# Fitting a nanobody to a Luteibacter antitoxin-domain protein

The target is a Luteibacter protein containing an antitoxin Xre/MbcA/ParS-like toxin-binding domain. The site spans several helices and their adjoining loops, mixing hydrophobic and charged side chains.

Target sequence, possibly one domain of the protein: MSVRVLCDTARVLAAARRIEPNRARRRAWYVEDPIAELGFRTAEDLVEAGETSRLIAMIEAIRTHERNR

Starting binder, a 124-residue nanobody: DVQLVESGGGLVHPGGSLRLSCAASGRTSDLYNMGWFRQAPGKDREFVAAIRWIDDTTYYADSVQGRFTISRDNDKNSVYLQMNSLKPEDTAVYYCAARDGDLFGVKSSFYDYWGRGTQVTVSS

Every structure and binding verdict here comes from computation rather than experiment. Each trial mutates the template, the best design so far. Numbering is sequential along each chain, and CDR1 to CDR3 are the nanobody's binding loops.

## W53Q+F110L

Problem: Is W53Q+F110L harmful or helpful?

Solution: Harmful, by prediction. In CDR2, W53 rests against target H65 and R69, while F110 in CDR3 covers target A28, W29 and D33. The variant has no reliable pose, perhaps because both replacements give up aromatic surface.

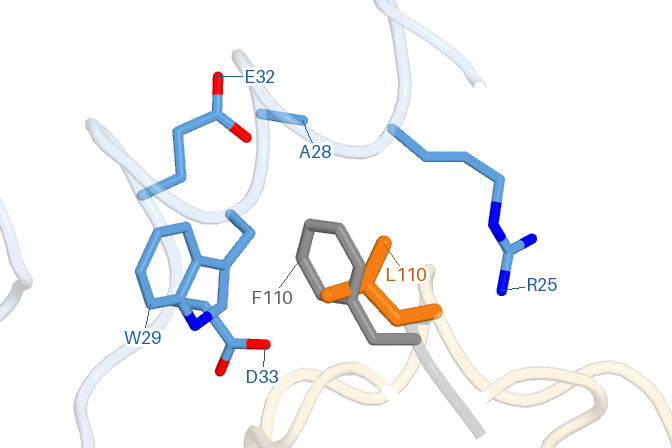
F110L beside target A28, W29 and D33, with the old side chain gray, the new one orange and target residues blue. Only one of the repeated predictions is pictured each time, with dashes for its possible hydrogen bonds; some don't hold up in repeat predictions, and the text doesn't count them.

## L103I

Problem: Does L103I enhance binding to the target?

Solution: No, predicted binding is diminished. L103 in CDR3 nestles against target I19, E20 and W29, whereas the variant cannot be placed with confidence. Isoleucine is the same size but branches nearer the backbone, so shape probably matters.

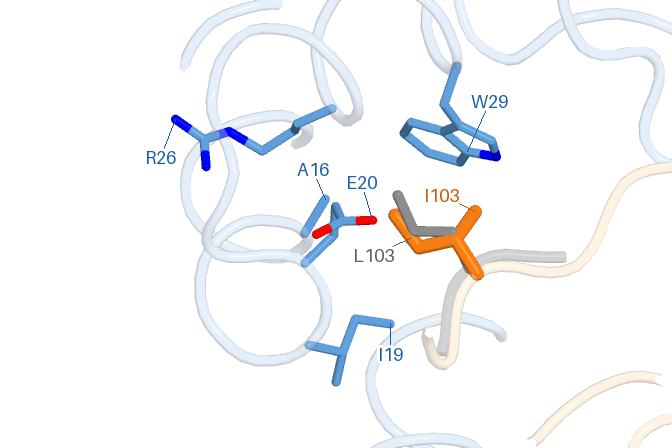
L103I beside target I19, E20 and W29.

## Y32R+V106T

Problem: How does Y32R+V106T bind compared with the template?

Solution: It is predicted to bind more weakly. Y32 in CDR1 touches target I62 and hydrogen-bonds to E66. V106 in CDR3 bonds through its backbone to target D33 and P34 and lies against P34, A36 and F40. The variant's pose is uncertain, and either mutation could be responsible.

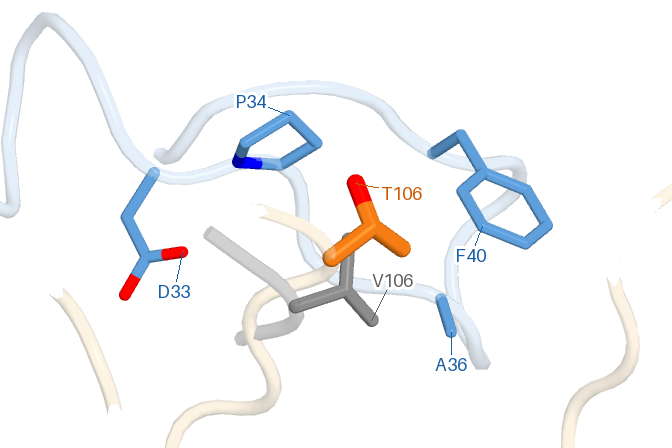
V106T, laid onto the template's pose, beside target D33, P34, A36 and F40.

## R99N+F110N

Problem: Does R99N+F110N hurt or help?

Solution: It hurts, according to the prediction. Neutral asparagine cannot reproduce the salt bridge from R99 in CDR3 to target D33, and seems a poor substitute for binder F110 against target W29. No dependable pose emerges to check either explanation.

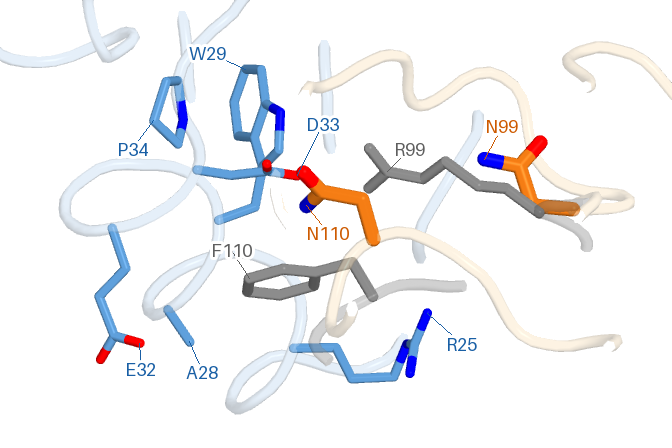
R99N+F110N, laid onto the template's pose, near target A28, W29 and D33.

## Y32Q+R99K

Problem: Is binding enhanced by Y32Q+R99K?

Solution: No, it is expected to weaken. Glutamine removes the ring lying on target I62 and E66. Lysine keeps the charge facing target D33 but lacks arginine's forked hydrogen-bonding tip. With the pose unresolved, the cause stays open.

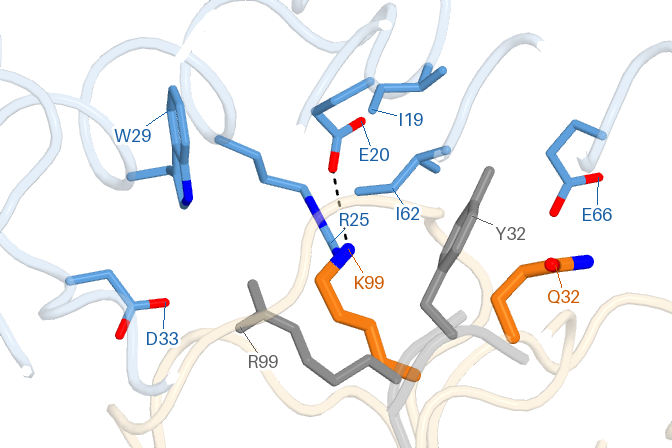
Y32Q+R99K near target D33, I62 and E66.

## Y32F+D102K

Problem: How does Y32F+D102K compare with the template?

Solution: It is predicted to bind more tightly and becomes the template. Binder F32 gives up tyrosine's hydrogen bond and holds no steady contact. In CDR3, D102 touches target I19 but sits near the similarly negative E66, whereas K102 rests against both. Relief of repulsion is plausible, although neither mutation is tested alone.

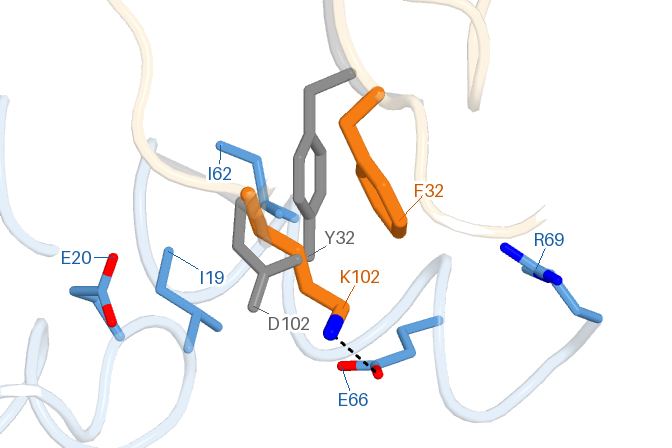
Y32F+D102K near target I19, I62 and E66.

## L103I

Problem: Is L103I harmful or helpful on this template?

Solution: Harmful again, by computation. Isoleucine keeps target E20 and W29 but loses I19, and binder R99 now lies near the positive target R25. Leucine's branching seems to fit better.

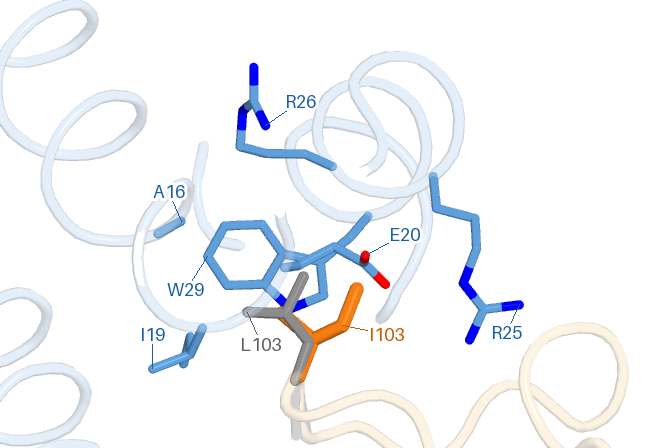
L103I among target I19, E20, R25 and W29.

## F104V

Problem: Does F104V strengthen binding?

Solution: No, predicted binding falls sharply. F104 in CDR3 hydrogen-bonds through its backbone to target W29 and leans on I62. The variant finds no convincing pose, suggesting that valine is too short for this hydrophobic patch.

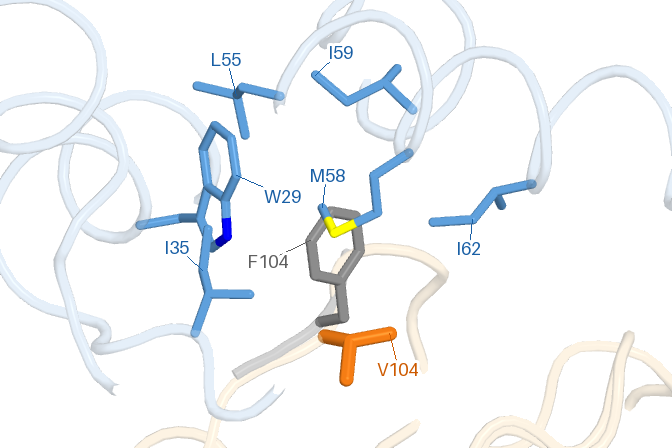
F104V facing target W29, M58, I59 and I62.

## G101M+F110M

Problem: How does G101M+F110M bind relative to the template?

Solution: More tightly, as modelled, and both CDR3 mutations carry forward. G101 has no steady contact, but M101 reaches target E20, R25 and W29. Binder M110 keeps target A28, W29 and D33 while losing E32. Binder K107 also loses target E32, salt bridge included, and binder V106 leaves target A36. The added packing may outweigh these losses, but the credit belongs to the pair.

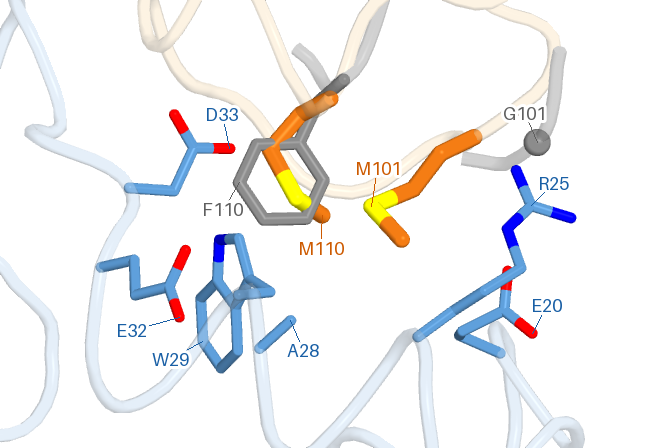
G101M+F110M beside target E20, R25, A28 and W29.

## L103A+F104D

Problem: Is L103A+F104D harmful or helpful?

Solution: Very harmful, by prediction. Binder L103 touches target A16, I19, E20 and W29, and alanine retains only W29. Binder D104 trades the backbone bond to target W29 for one to A36, and brings negative charge near E37. The template's salt bridge from K102 to target E66 also disappears. Lost packing and poorer charge pairing probably combine.

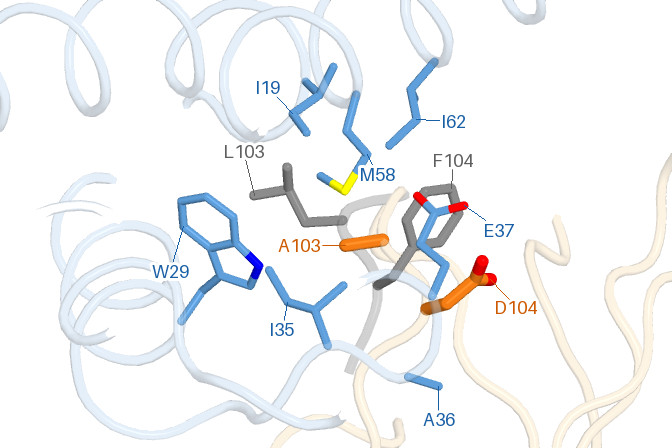
L103A+F104D near target I19, W29, A36 and E37.

## F104W+K107H

Problem: Is binding enhanced by F104W+K107H?

Solution: No, computed binding is diminished. Tryptophan keeps the bond to target W29 and adds packing against I35, E37, M58, I59 and I62. H107 in CDR3 retains lysine's contacts with target D33 and adds P34. These richer contacts do not explain the decline.

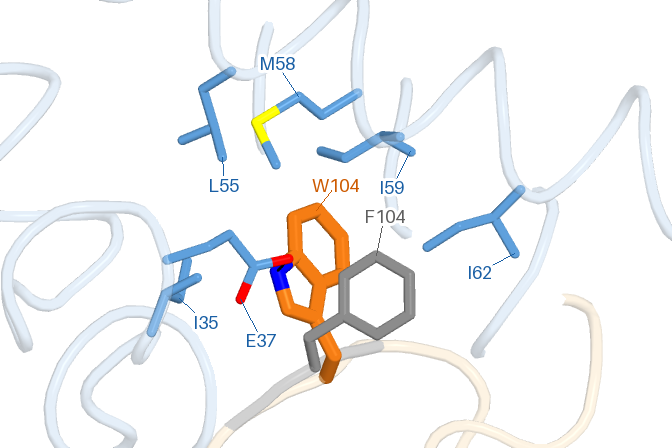
F104W among target I35, E37, M58, I59 and I62.

## K102H+V106I

Problem: How does K102H+V106I compare with the template?

Solution: It is expected to bind more weakly. Histidine, usually neutral, replaces lysine's salt bridge to target E66 with a hydrogen bond. Isoleucine preserves valine's contacts with target D33, P34 and F40. The lost charge is a reasonable suspect, though it is not isolated.

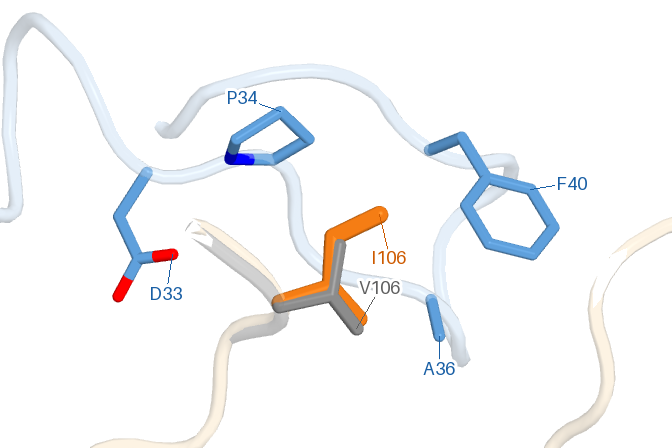
V106I beside target D33, P34 and F40.

## L103I+V106T

Problem: Does L103I+V106T hurt or help?

Solution: It is predicted to hurt. Isoleucine loses target A16 and E20, while threonine adds a hydrogen bond to the backbone of target P34 and shifts its packing from P34 to A36. Binder F104 loses its bond to target W29, and binder I54 leaves target I62. The new bond apparently cannot offset these losses.

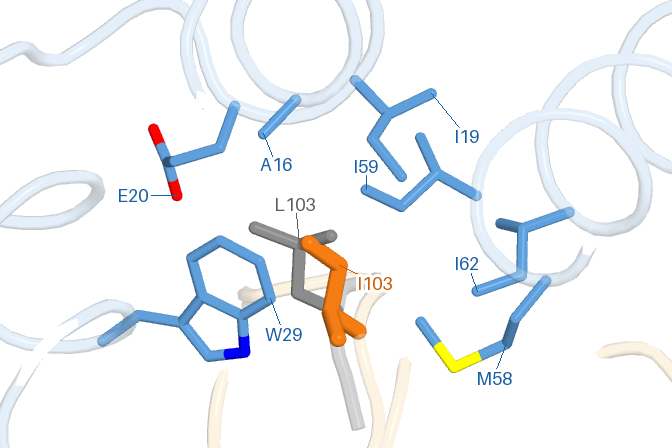
L103I beside target A16, I19, E20 and W29.

## F32R

Problem: Does F32R enhance binding?

Solution: Yes, predicted binding is greatly enhanced, and this becomes the template. F32 only grazes target R69, whereas arginine forms a salt bridge with target E66. That pairing seems to outweigh both the nearby positive R69 and the loss of binder K102's own bridge. Arginine's earlier setback here comes with V106T and a different template, so context may matter.

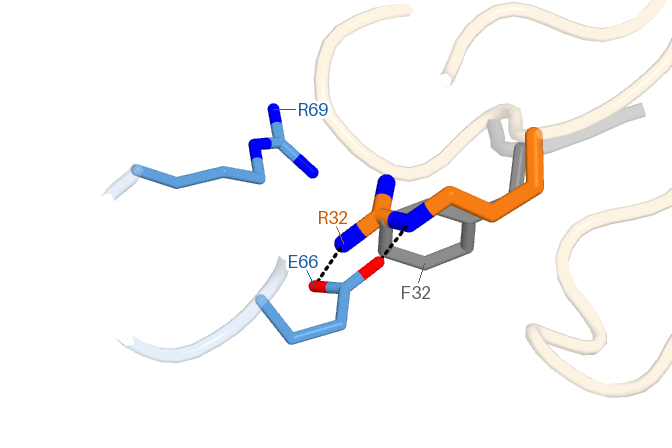
F32R beside target E66 and R69.

## I54L+F104V

Problem: How does I54L+F104V bind relative to the template?

Solution: Far more weakly, as modelled. In CDR2, L54 loses isoleucine's backbone bond to target H65, although its packing extends to E66 and R69. Binder V104 keeps target W29 and M58 but loses I62. This echoes the result for F104V alone, without clearing I54L.

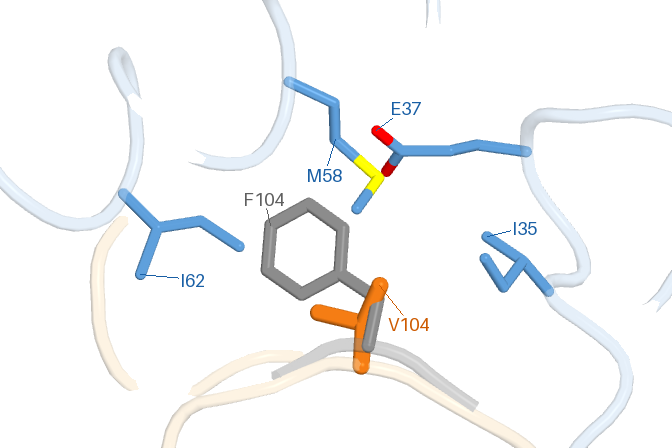
F104V near target I35, M58 and I62.

## L103F

Problem: Is L103F harmful or helpful?

Solution: Very harmful, by computation. The ring leaves target E20 and reaches M58, I59 and I62, partly the surface that binder F104 uses. F104 in turn swaps its backbone bond from target W29 to A36. The extra bulk probably distorts the loop.

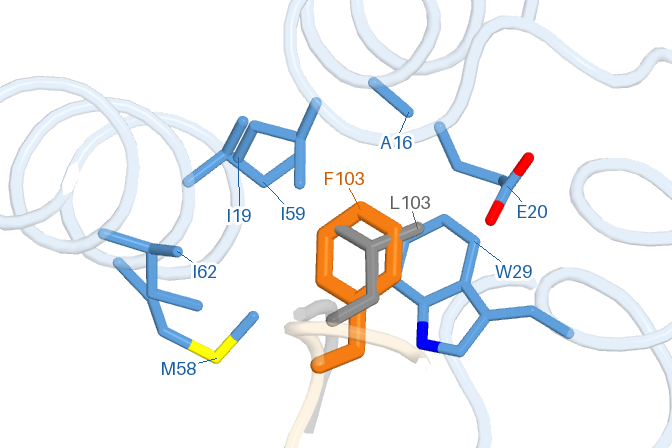
L103F among target I19, W29, M58, I59 and I62.

## R52N+L103S

Problem: Is binding strengthened by R52N+L103S?

Solution: No, it is predicted to drop steeply. Asparagine removes the CDR2 charge that pairs with target E37, and small, polar serine is unlikely to replace leucine against target A16, I19, E20 and W29. No trustworthy pose remains, and the two effects cannot be separated.

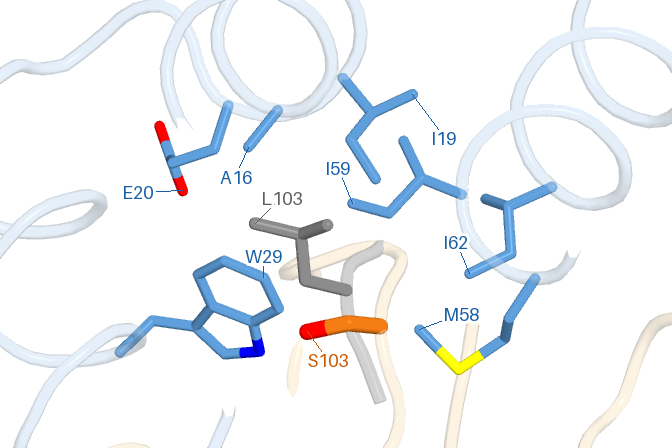
L103S near target A16, I19, E20 and W29.

## R32K+S109T

Problem: How does R32K+S109T compare with the template?

Solution: It is expected to bind far more weakly. Lysine loses arginine's salt bridge to target E66 and makes no lasting contact, while CDR3 position 109 merely brushes target E32 before and after. Arginine's reach and geometry may matter beyond its charge, though S109T could contribute.

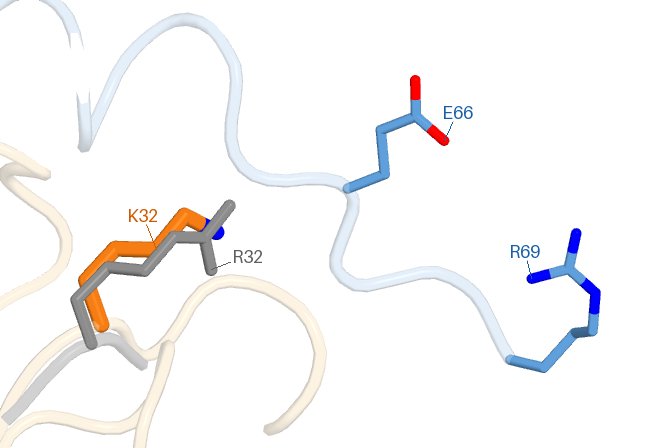
R32K beside target E66 and R69.

## What this target wants

The best design carries Y32R+G101M+D102K+F110M. It has a confidently modelled interface and is predicted to bind far better than the starting nanobody.

Final sequence: DVQLVESGGGLVHPGGSLRLSCAASGRTSDLRNMGWFRQAPGKDREFVAAIRWIDDTTYYADSVQGRFTISRDNDKNSVYLQMNSLKPEDTAVYYCAARDMKLFGVKSSMYDYWGRGTQVTVSS

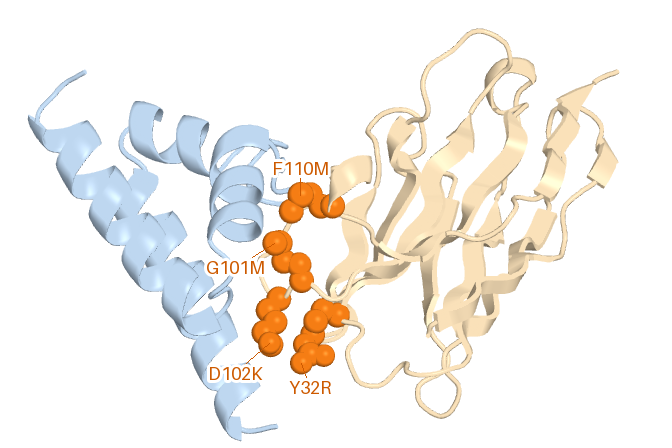
The final complex, with the target pale blue, the binder pale orange and side chains that differ from the start as orange spheres.

The predictions favor a closely fitted hydrophobic CDR3 around target W29. Binder position 103 prefers leucine to isoleucine or phenylalanine, and 104 prefers phenylalanine to valine. Methionines at 101 and 110 help as a pair, while V106 and K107 anchor the loop's backbone to target D33.

Around this core, they favor complementary charge, with binder R32 and K102 near target E66. The final model also pairs binder R52 with target E37, binder R99 with target D33, and binder D100 and D112 with target R25. Binder I54 holds target H65, while the untested F47 and Y59 cover target F40, A36 and E37.

The predictions argue against acidic side chains near target E37 or E66, small or polar replacements at binder 103 and 104, and extra bulk at those two positions, even when it adds contacts.